Biochemist: A loop tryptophan stands out in the site on this target, a SET domain-containing protein from the Parcubacteria group.

The target reads: MDSKKAQVRDTKKYGAGVFAGMPIKKGEVIAEIDGRIYTLEEDFDDYAYNHAIQFAPEKWRASDGIADQLNHSCEPNCGIKARFKIVAMRDVAVGEELTWDYGMTEDFQWRMRCRCGTPSCRRIIGDFKTIPKDTRIRYKGYISAWLVNKYKLNRT

Our starting 91-residue minibinder reads: MEEWRKIAAEVIDALKKGRFPDGELLSKKGAIKYLRAVYILRLGGASREILELAEEGLNALYEGRPAPPEITEAIENALREALEKLEAAER

The two are predicted to dock like this:
């Protein structure tokens, strides 16, 4: 399921991004992560290698909707509810890019260069362990339930 | 099994070169391929020492440098052994 308020747009800097086409209220669902499940035993196609989102130990899901197209930000306006919902963490104005912190779902040794350009940019991002503890507090209620369980975080 | 041999070969090549072909840092794609190679090692019964060497190899890749040759050789031999065991069990 994809929100009718969200639009995929091509950006000159990043390629594609997802933007608010209408005002979005805190708590609205932007997209659901719903698609083929991949495990370490199964073949990942090129799309899944680049887009799959972790939801359990050694399990990923690649959506054919907009969920896989939201970019990372170190100052995100979206987060994760349960395991498969991307939701707004605050009110989002028309024209804002919808972003989340990719470490909200991932727990394997993974790193990438971040180009989000925000004042709090961590420059190198990756899995949940790369998120500073004070940043994790700001994400309370918006970290994937499977990580909440694994790391015994407060639930939402 | 054919895809697993391909993954193992790509990981060993990356350890020798200090990177997968498509990035300055280890990409998510490369990281998942590496994790699948570690999965092969675990299924083949690789020792804790081998798994620790695999972690050291991954650290080298994140630094953009080749793994030490002795580490790469140990991982390669362990992957070959694991794949042989898994093929035999599949038959």
């Amino acid at each position: 399921m994809d929100s009718k308020k969200a639009q995929v747009r091509d950006t000159k800097k990043y390629g594609a991004g997802v933007f608010a086409g209408m005002p979005i209220k805190k708590g609205e669902v932007i997209a659901e992560i719903d698609g083929r499940i991949y495990t370490l035993e199964e073949d990942f196609d090129d799309y899944a290698y680049n887009h799959a989102i972790q939801f359990a130990p050694e399990k990923w899901r690649a959506s054919d909707g907009i969920a896989d197209q939201l970019n990372h930000s170190c100052e995100p306006n979206c987060g994760i509810k349960a395991r498969f919902k991307i939701v707004a963490m605050r009110d989002v104005a028309v024209g804002e890019e919808l972003t989340w912190d990719y470490g909200m779902t991932e727990d394997f040794q993974w790193r990438m260069r971040c180009r989000c350009g925000t004042p709090s940019c961590r420059r190198i991002i990756g899995d949940f362990k790369t998120i500073p503890k004070d940043t994790r507090i700001r994400y309370k209620g918006y970290i994937s339930a499977w990580l909440v369980n694994k790391y015994k975080l407060n639930r939402t | 099994m054919e895809e697993w041999r391909k993954i193992a070969a790509e990981v060993i090549d990356a350890l020798k070169k200090g990177r997968f072909p498509d990035g300055e840092l280890l990409s998510k794609k490369g990281a998942i391929k590496y994790l699948r190679a570690v999965y092969i090692l675990r299924l083949g019964g690789a020792s804790r020492e081998i798994l620790e060497l695999a972690e050291e190899g991954l650290n080298a890749l994140y630094e953009g440098r080749p793994a030490p040759p002795e580490i790469t050789e140990a991982i390669e031999n362990a992957l070959r052994e694991a794949l042989e065991k898994l093929e035999a069990a599949e038959r």

Structural biologist: That is the target's Trp110. All structures and binding outcomes here are computed, and none has been measured.

Biochemist: In the binder's second helix, would glutamate in place of Lys29, alanine in place of Leu35 and methionine in place of Arg42 be a gain or a loss?

Structural biologist: A large predicted loss, with no reliable pose. The lysine and arginine originally pair with the target's Asp46 and Glu58, and the leucine rests against its Leu40, Trp60 and Phe108. Any of these changes could be responsible.

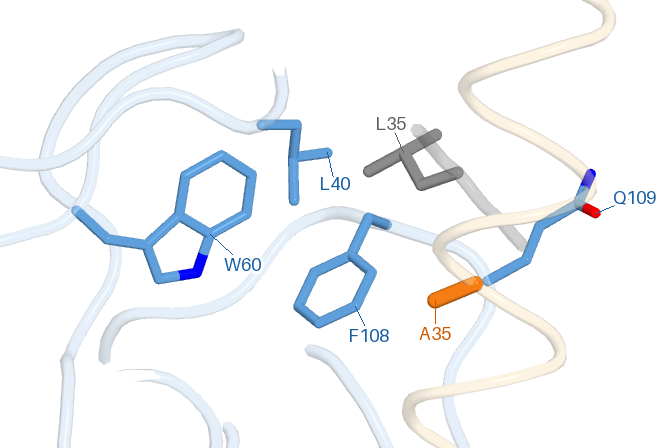
Alanine in place of Leu35 near Leu40, Trp60 and Phe108, with the old side chain gray, the new orange and target residues blue. The close-ups each come from a single predicted structure, whose polar contacts are dashed; some don't hold up in repeat predictions, and the text doesn't count them.

Biochemist: Does arginine in place of Lys33 damage the interface?

Structural biologist: No, predicted binding holds. Either long, positive side chain leans on the target's Tyr49. The starting design remains the current lead.

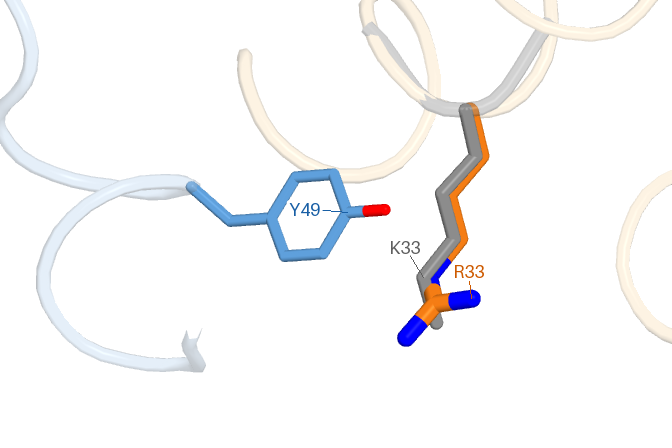
Arginine in place of Lys33, beside the target's Tyr49.

Biochemist: Could isoleucine in place of Lys28, valine in place of Leu58 and proline in place of Tyr62 cost some grip?

Structural biologist: Yes, the predicted grip loosens drastically, leaving no trustworthy pose. Isoleucine cannot reproduce lysine's salt bridge to the target's Glu106. The other two originally touch its Gln109, and proline may also distort the binder's third helix.

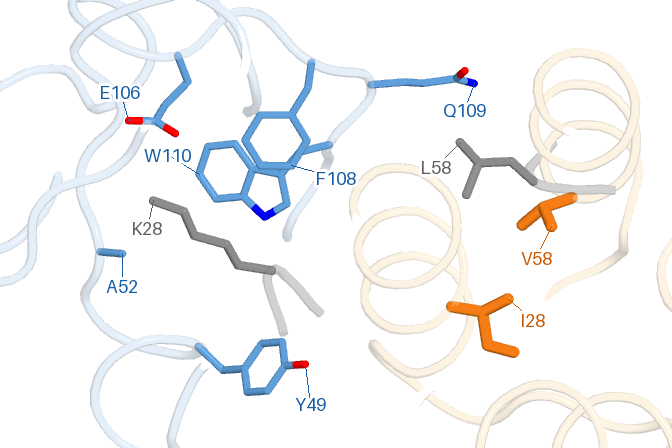
Isoleucine in place of Lys28 and valine in place of Leu58, laid onto the earlier pose near the target's Glu106 and Gln109.

Biochemist: With valine in place of Ala31, should we expect improvement?

Structural biologist: Yes, improvement is expected, and this becomes the current lead. Alanine touches only the target's Trp110, while valine also reaches Phe108 and Gln109, probably filling spare room. The binder's Leu25 and Leu26 also engage the target's Arg111, though some contacts elsewhere lapse.

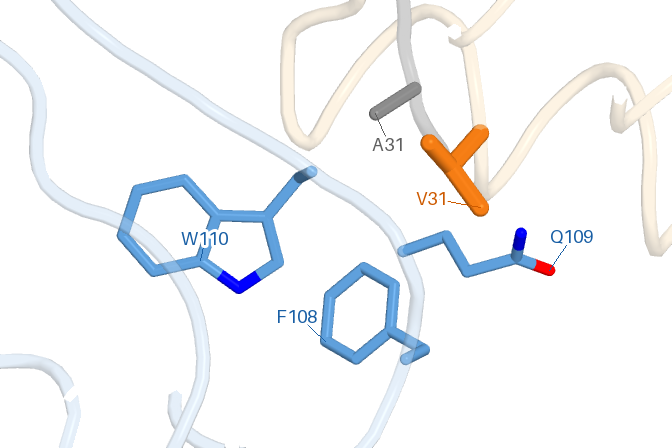
Valine in place of Ala31, beside the target's Phe108, Gln109 and Trp110.

Biochemist: Do glutamate in place of Lys28, phenylalanine in place of Ile32 and arginine in place of Tyr39 raise, lower or preserve binding?

Structural biologist: They lower predicted binding sharply, and no convincing pose emerges. Glutamate may repel the target's Glu106, phenylalanine may crowd the aromatic rings around isoleucine, and tyrosine's ring no longer covers the target's Leu40.

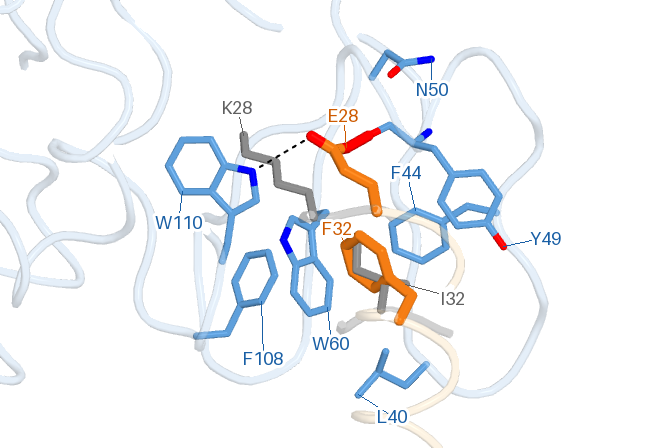
Phenylalanine in place of Ile32 and glutamate in place of Lys28, near the target's Phe44, Tyr49 and Phe108.

Biochemist: What is your estimate for methionine in place of Leu25, phenylalanine in place of Leu26 and asparagine in place of Tyr62?

Structural biologist: They likely impair binding. Methionine gives up leucine's hold on the target's Arg111 through Arg113, and asparagine only grazes Gln109, where tyrosine also reaches Arg111. Phenylalanine keeps the backbone hydrogen bond to that arginine.

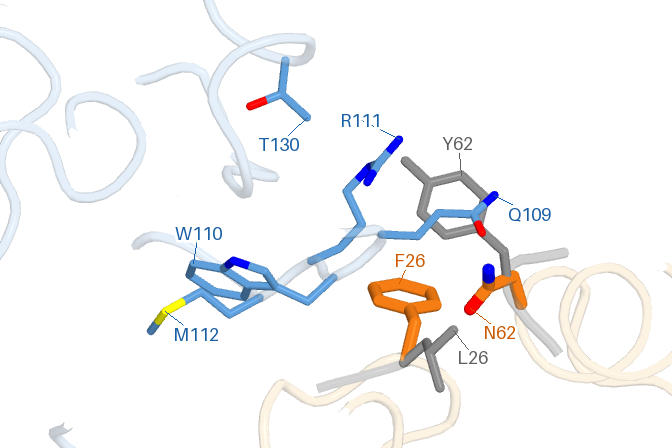
Phenylalanine in place of Leu26 and asparagine in place of Tyr62, near the target's Gln109 and Arg111.

Biochemist: Is methionine in place of Leu26, in the binder's loop, a gain or a loss?

Structural biologist: Neither, by prediction. The backbone bond to the target's Arg111 survives, and a new contact with Trp110 brings no evident benefit.

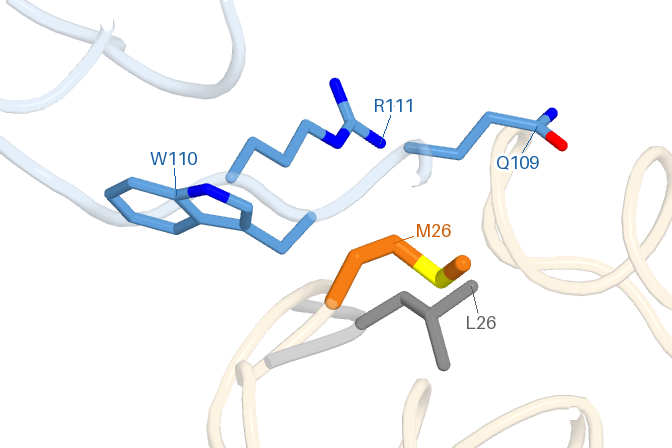
Methionine in place of Leu26, beside the target's Trp110 and Arg111.

Biochemist: Does aspartate in place of Ile32 harm the interface?

Structural biologist: Yes, binding likely suffers badly, with no dependable pose. Isoleucine nestles among the target's Phe44, Tyr49, Trp60 and Phe108, where burying a short, charged group is presumably costly.

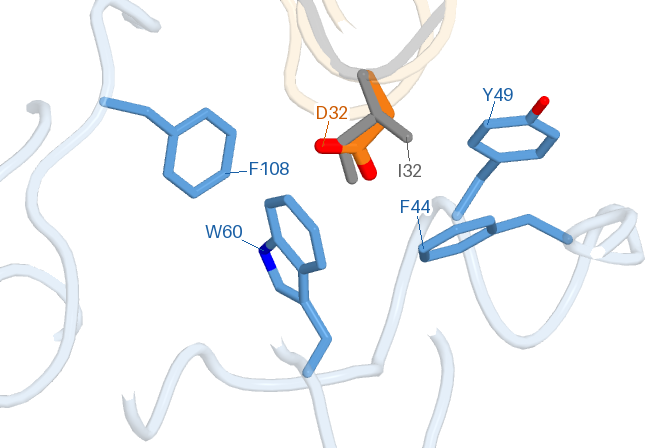
Aspartate in place of Ile32, laid onto the earlier pose among the target's Phe44, Tyr49, Trp60 and Phe108.

Biochemist: Could phenylalanine in place of Tyr39 weaken the grip?

Structural biologist: No, the modelled grip stays as before. Both rings lie against the target's Leu40 and Glu41, so the hydroxyl seems dispensable.

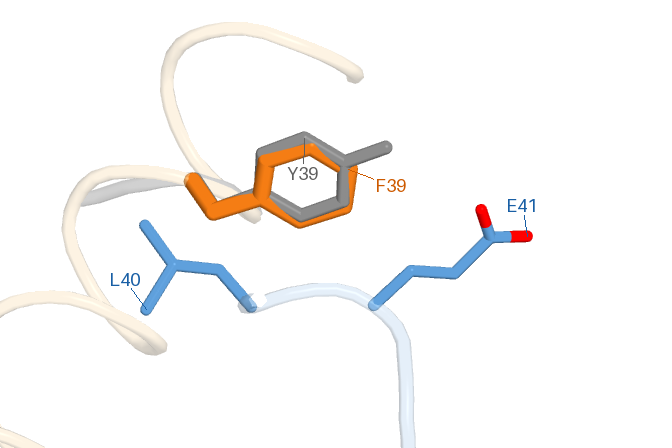
Phenylalanine in place of Tyr39, beside the target's Leu40 and Glu41.

Biochemist: Should we expect tyrosine in place of Lys28 to help?

Structural biologist: No, expect a steep decline. Tyrosine still touches the target's Phe108 and Trp110 and hydrogen-bonds to Ala52, Trp60 and Glu106, but the salt bridge to Glu106 disappears. Extra hydrogen bonds apparently cannot replace the charge.

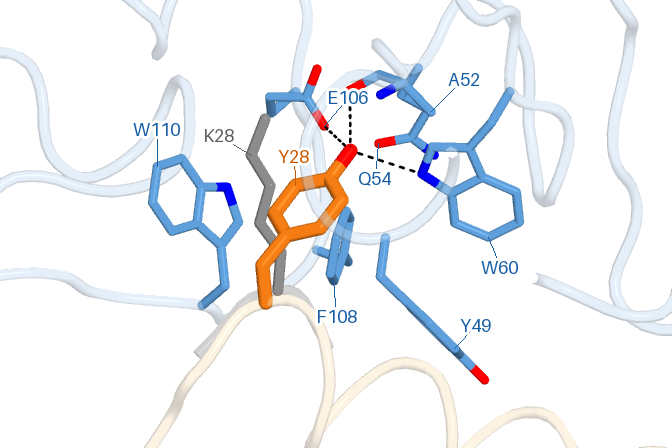
Tyrosine in place of Lys28, near the target's Ala52, Trp60 and Glu106.

Biochemist: Which way does binding move with phenylalanine in place of Leu26, lysine in place of Ile32 and methionine in place of Leu35?

Structural biologist: Down, in the prediction. All three add contacts, and lysine keeps isoleucine's aromatic neighbors while bonding to the target's backbone. However, that puts a charge among the rings, and the binder's Lys28 loses its salt bridge. Either could outweigh the additions.

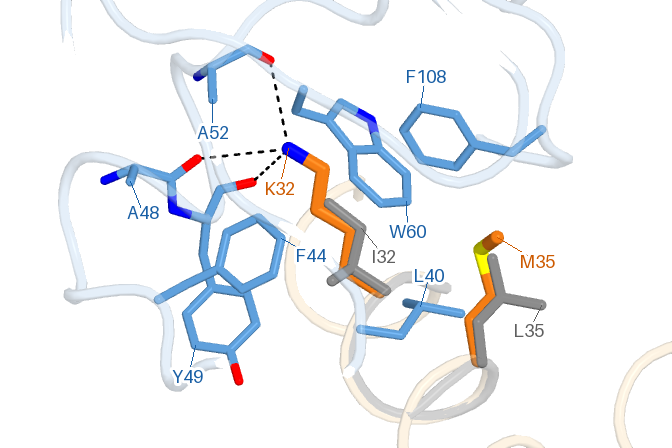
Lysine in place of Ile32 and methionine in place of Leu35, near the target's Tyr49, Trp60 and Phe108.

Biochemist: Would serine in place of Lys28 improve, impair or maintain binding?

Structural biologist: It likely impairs it severely. Serine bonds to the backbone of the target's Tyr49 and touches Phe108, but misses Glu106 and Trp110. Lysine's reach and charge both seem to matter.

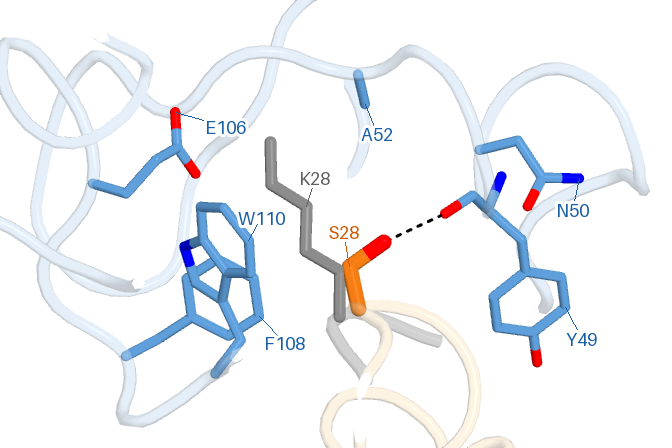
Serine in place of Lys28, near the target's Tyr49, Glu106 and Phe108.

Biochemist: Are lysine in place of Trp4, alanine in place of Val31 and phenylalanine in place of Glu76 a gain or a loss?

Structural biologist: A predicted gain, making this candidate the current lead. In the first helix, lysine forms a salt bridge with the target's Glu41, which tryptophan merely rests against. The restored alanine touches only the target's Phe108, and position 76 has no lasting contact before or after. The bridge is a plausible cause, but no candidate isolates it.

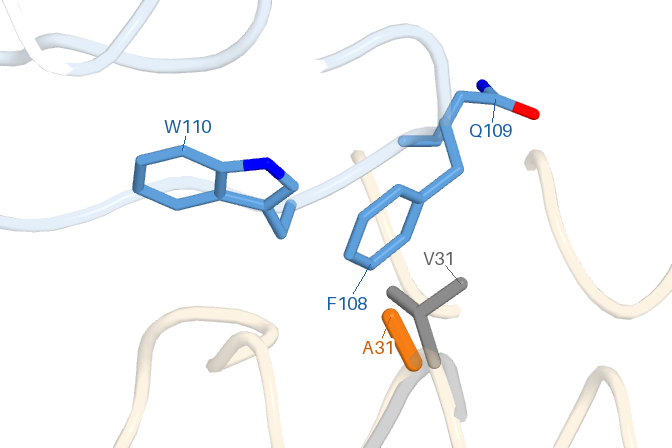
Alanine in place of Val31, beside the target's Phe108, Gln109 and Trp110.

Biochemist: Do glutamate in place of Lys28, tyrosine in place of Leu35 and proline in place of Arg36 damage the interface?

Structural biologist: Yes, predicted binding suffers heavily, and the pose is uncertain. Besides the charge reversal and added bulk, proline may kink the helix and cannot make arginine's hydrogen bonds to the target's Tyr49 and the backbone of Leu40 and Glu42.

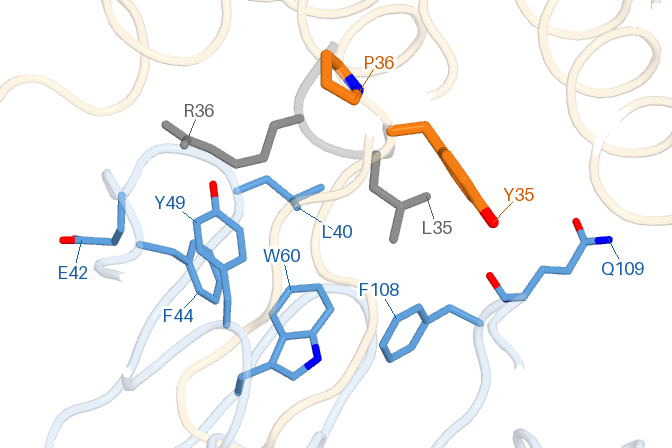
Proline in place of Arg36 and tyrosine in place of Leu35, laid onto the earlier pose near the target's Leu40, Glu42 and Tyr49.

Biochemist: Could phenylalanine in place of Leu26, alone, cost some grip?

Structural biologist: Yes, the computed grip loosens greatly. The ring reaches the target's Arg111 through Arg113 and Ile124, but the backbone bond to Arg111 goes, as does the packing of the binder's Leu25. The bulk may displace the loop.

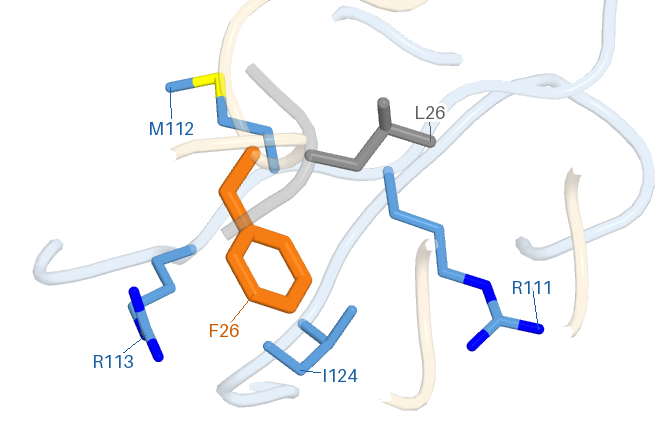
Phenylalanine in place of Leu26, with the old binder laid onto the new pose near the target's Arg111, Met112 and Ile124.

Biochemist: Should we expect improvement from isoleucine in place of Leu26, glutamate in place of Ala31 and lysine in place of Arg36?

Structural biologist: No, expect a large decline. Isoleucine keeps the backbone bond, but lysine lacks arginine's bond to the target's Tyr49. Glutamate bonds to the backbone of the target's Gln109 and Trp110, while the binder's Leu58 and Asn59 lose Gln109. The blame cannot be apportioned.

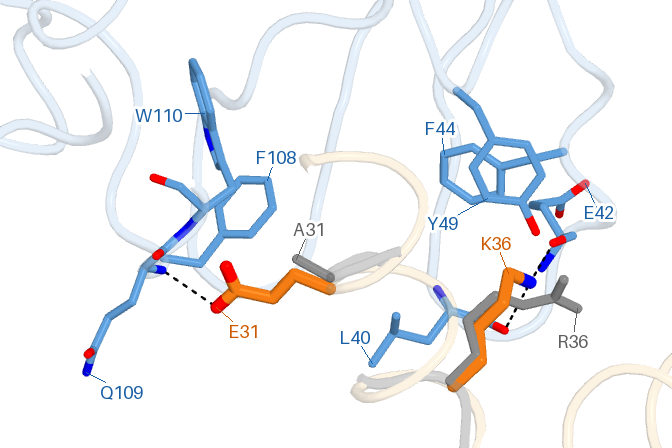
Lysine in place of Arg36 and glutamate in place of Ala31, near the target's Tyr49, Gln109 and Trp110.

Biochemist: Does alanine in place of Leu43 raise, lower or preserve binding?

Structural biologist: It preserves predicted binding. Leucine only brushes the target's Glu41, so there is probably little to lose.

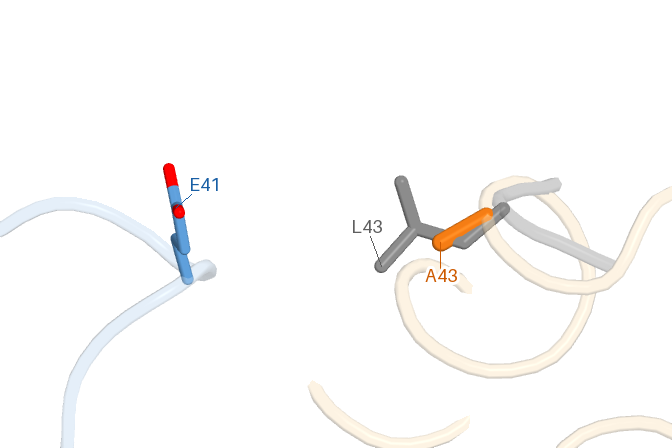
Alanine in place of Leu43, near the target's Glu41.

Biochemist: And your estimate for glutamate in place of Lys29, alone?

Structural biologist: It likely maintains binding. Packing against the target's Tyr49 persists, although a salt bridge with Asp46 becomes a meeting of like charges. The contacts don't explain that tolerance, but it points toward positions 35 or 42 for the first candidate's loss.

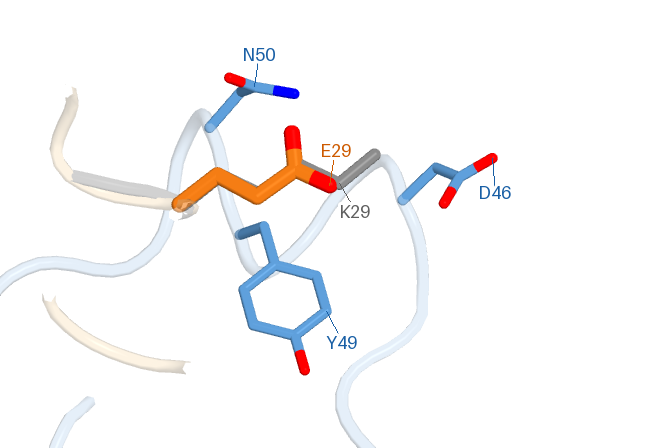
Glutamate in place of Lys29, beside the target's Asp46 and Tyr49.

Biochemist: Which design comes out best?

Structural biologist: The one with lysine in place of Trp4 and phenylalanine in place of Glu76, with Ala31 restored. It is predicted to bind far better than the start, with a confidently modelled interface.

Its sequence is: MEEKRKIAAEVIDALKKGRFPDGELLSKKGAIKYLRAVYILRLGGASREILELAEEGLNALYEGRPAPPEITEAIFNALREALEKLEAAER

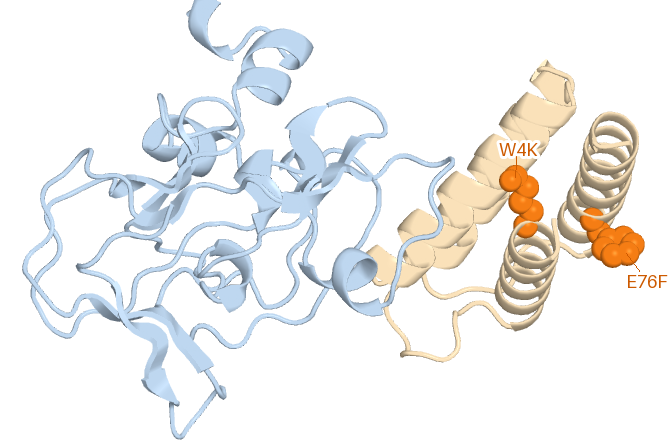
The whole final complex, with the target pale blue, the binder pale orange and side chains differing from the start as orange spheres.

Biochemist: So what does this target want from a binder?

Structural biologist: The predictions favor a helix that sets hydrophobic Ile32 into the target's aromatic cluster and long, positive Lys28 against the target's Glu106. On weaker evidence from combined substitutions, they favor the binder's Leu35 beside that cluster, Arg36 for hydrogen bonds, Tyr62 along the target's Gln109 to Arg111, and Lys4 facing the target's Glu41.

On the binder, position 31 suits alanine or valine, 26 accepts leucine or methionine, and 39 takes either tyrosine or phenylalanine, while 29, 33 and 43 tolerate the single substitutions tried. The predictions argue against replacing Lys28, putting charge at 32 or phenylalanine at 26, and probably against proline in the contacting helices.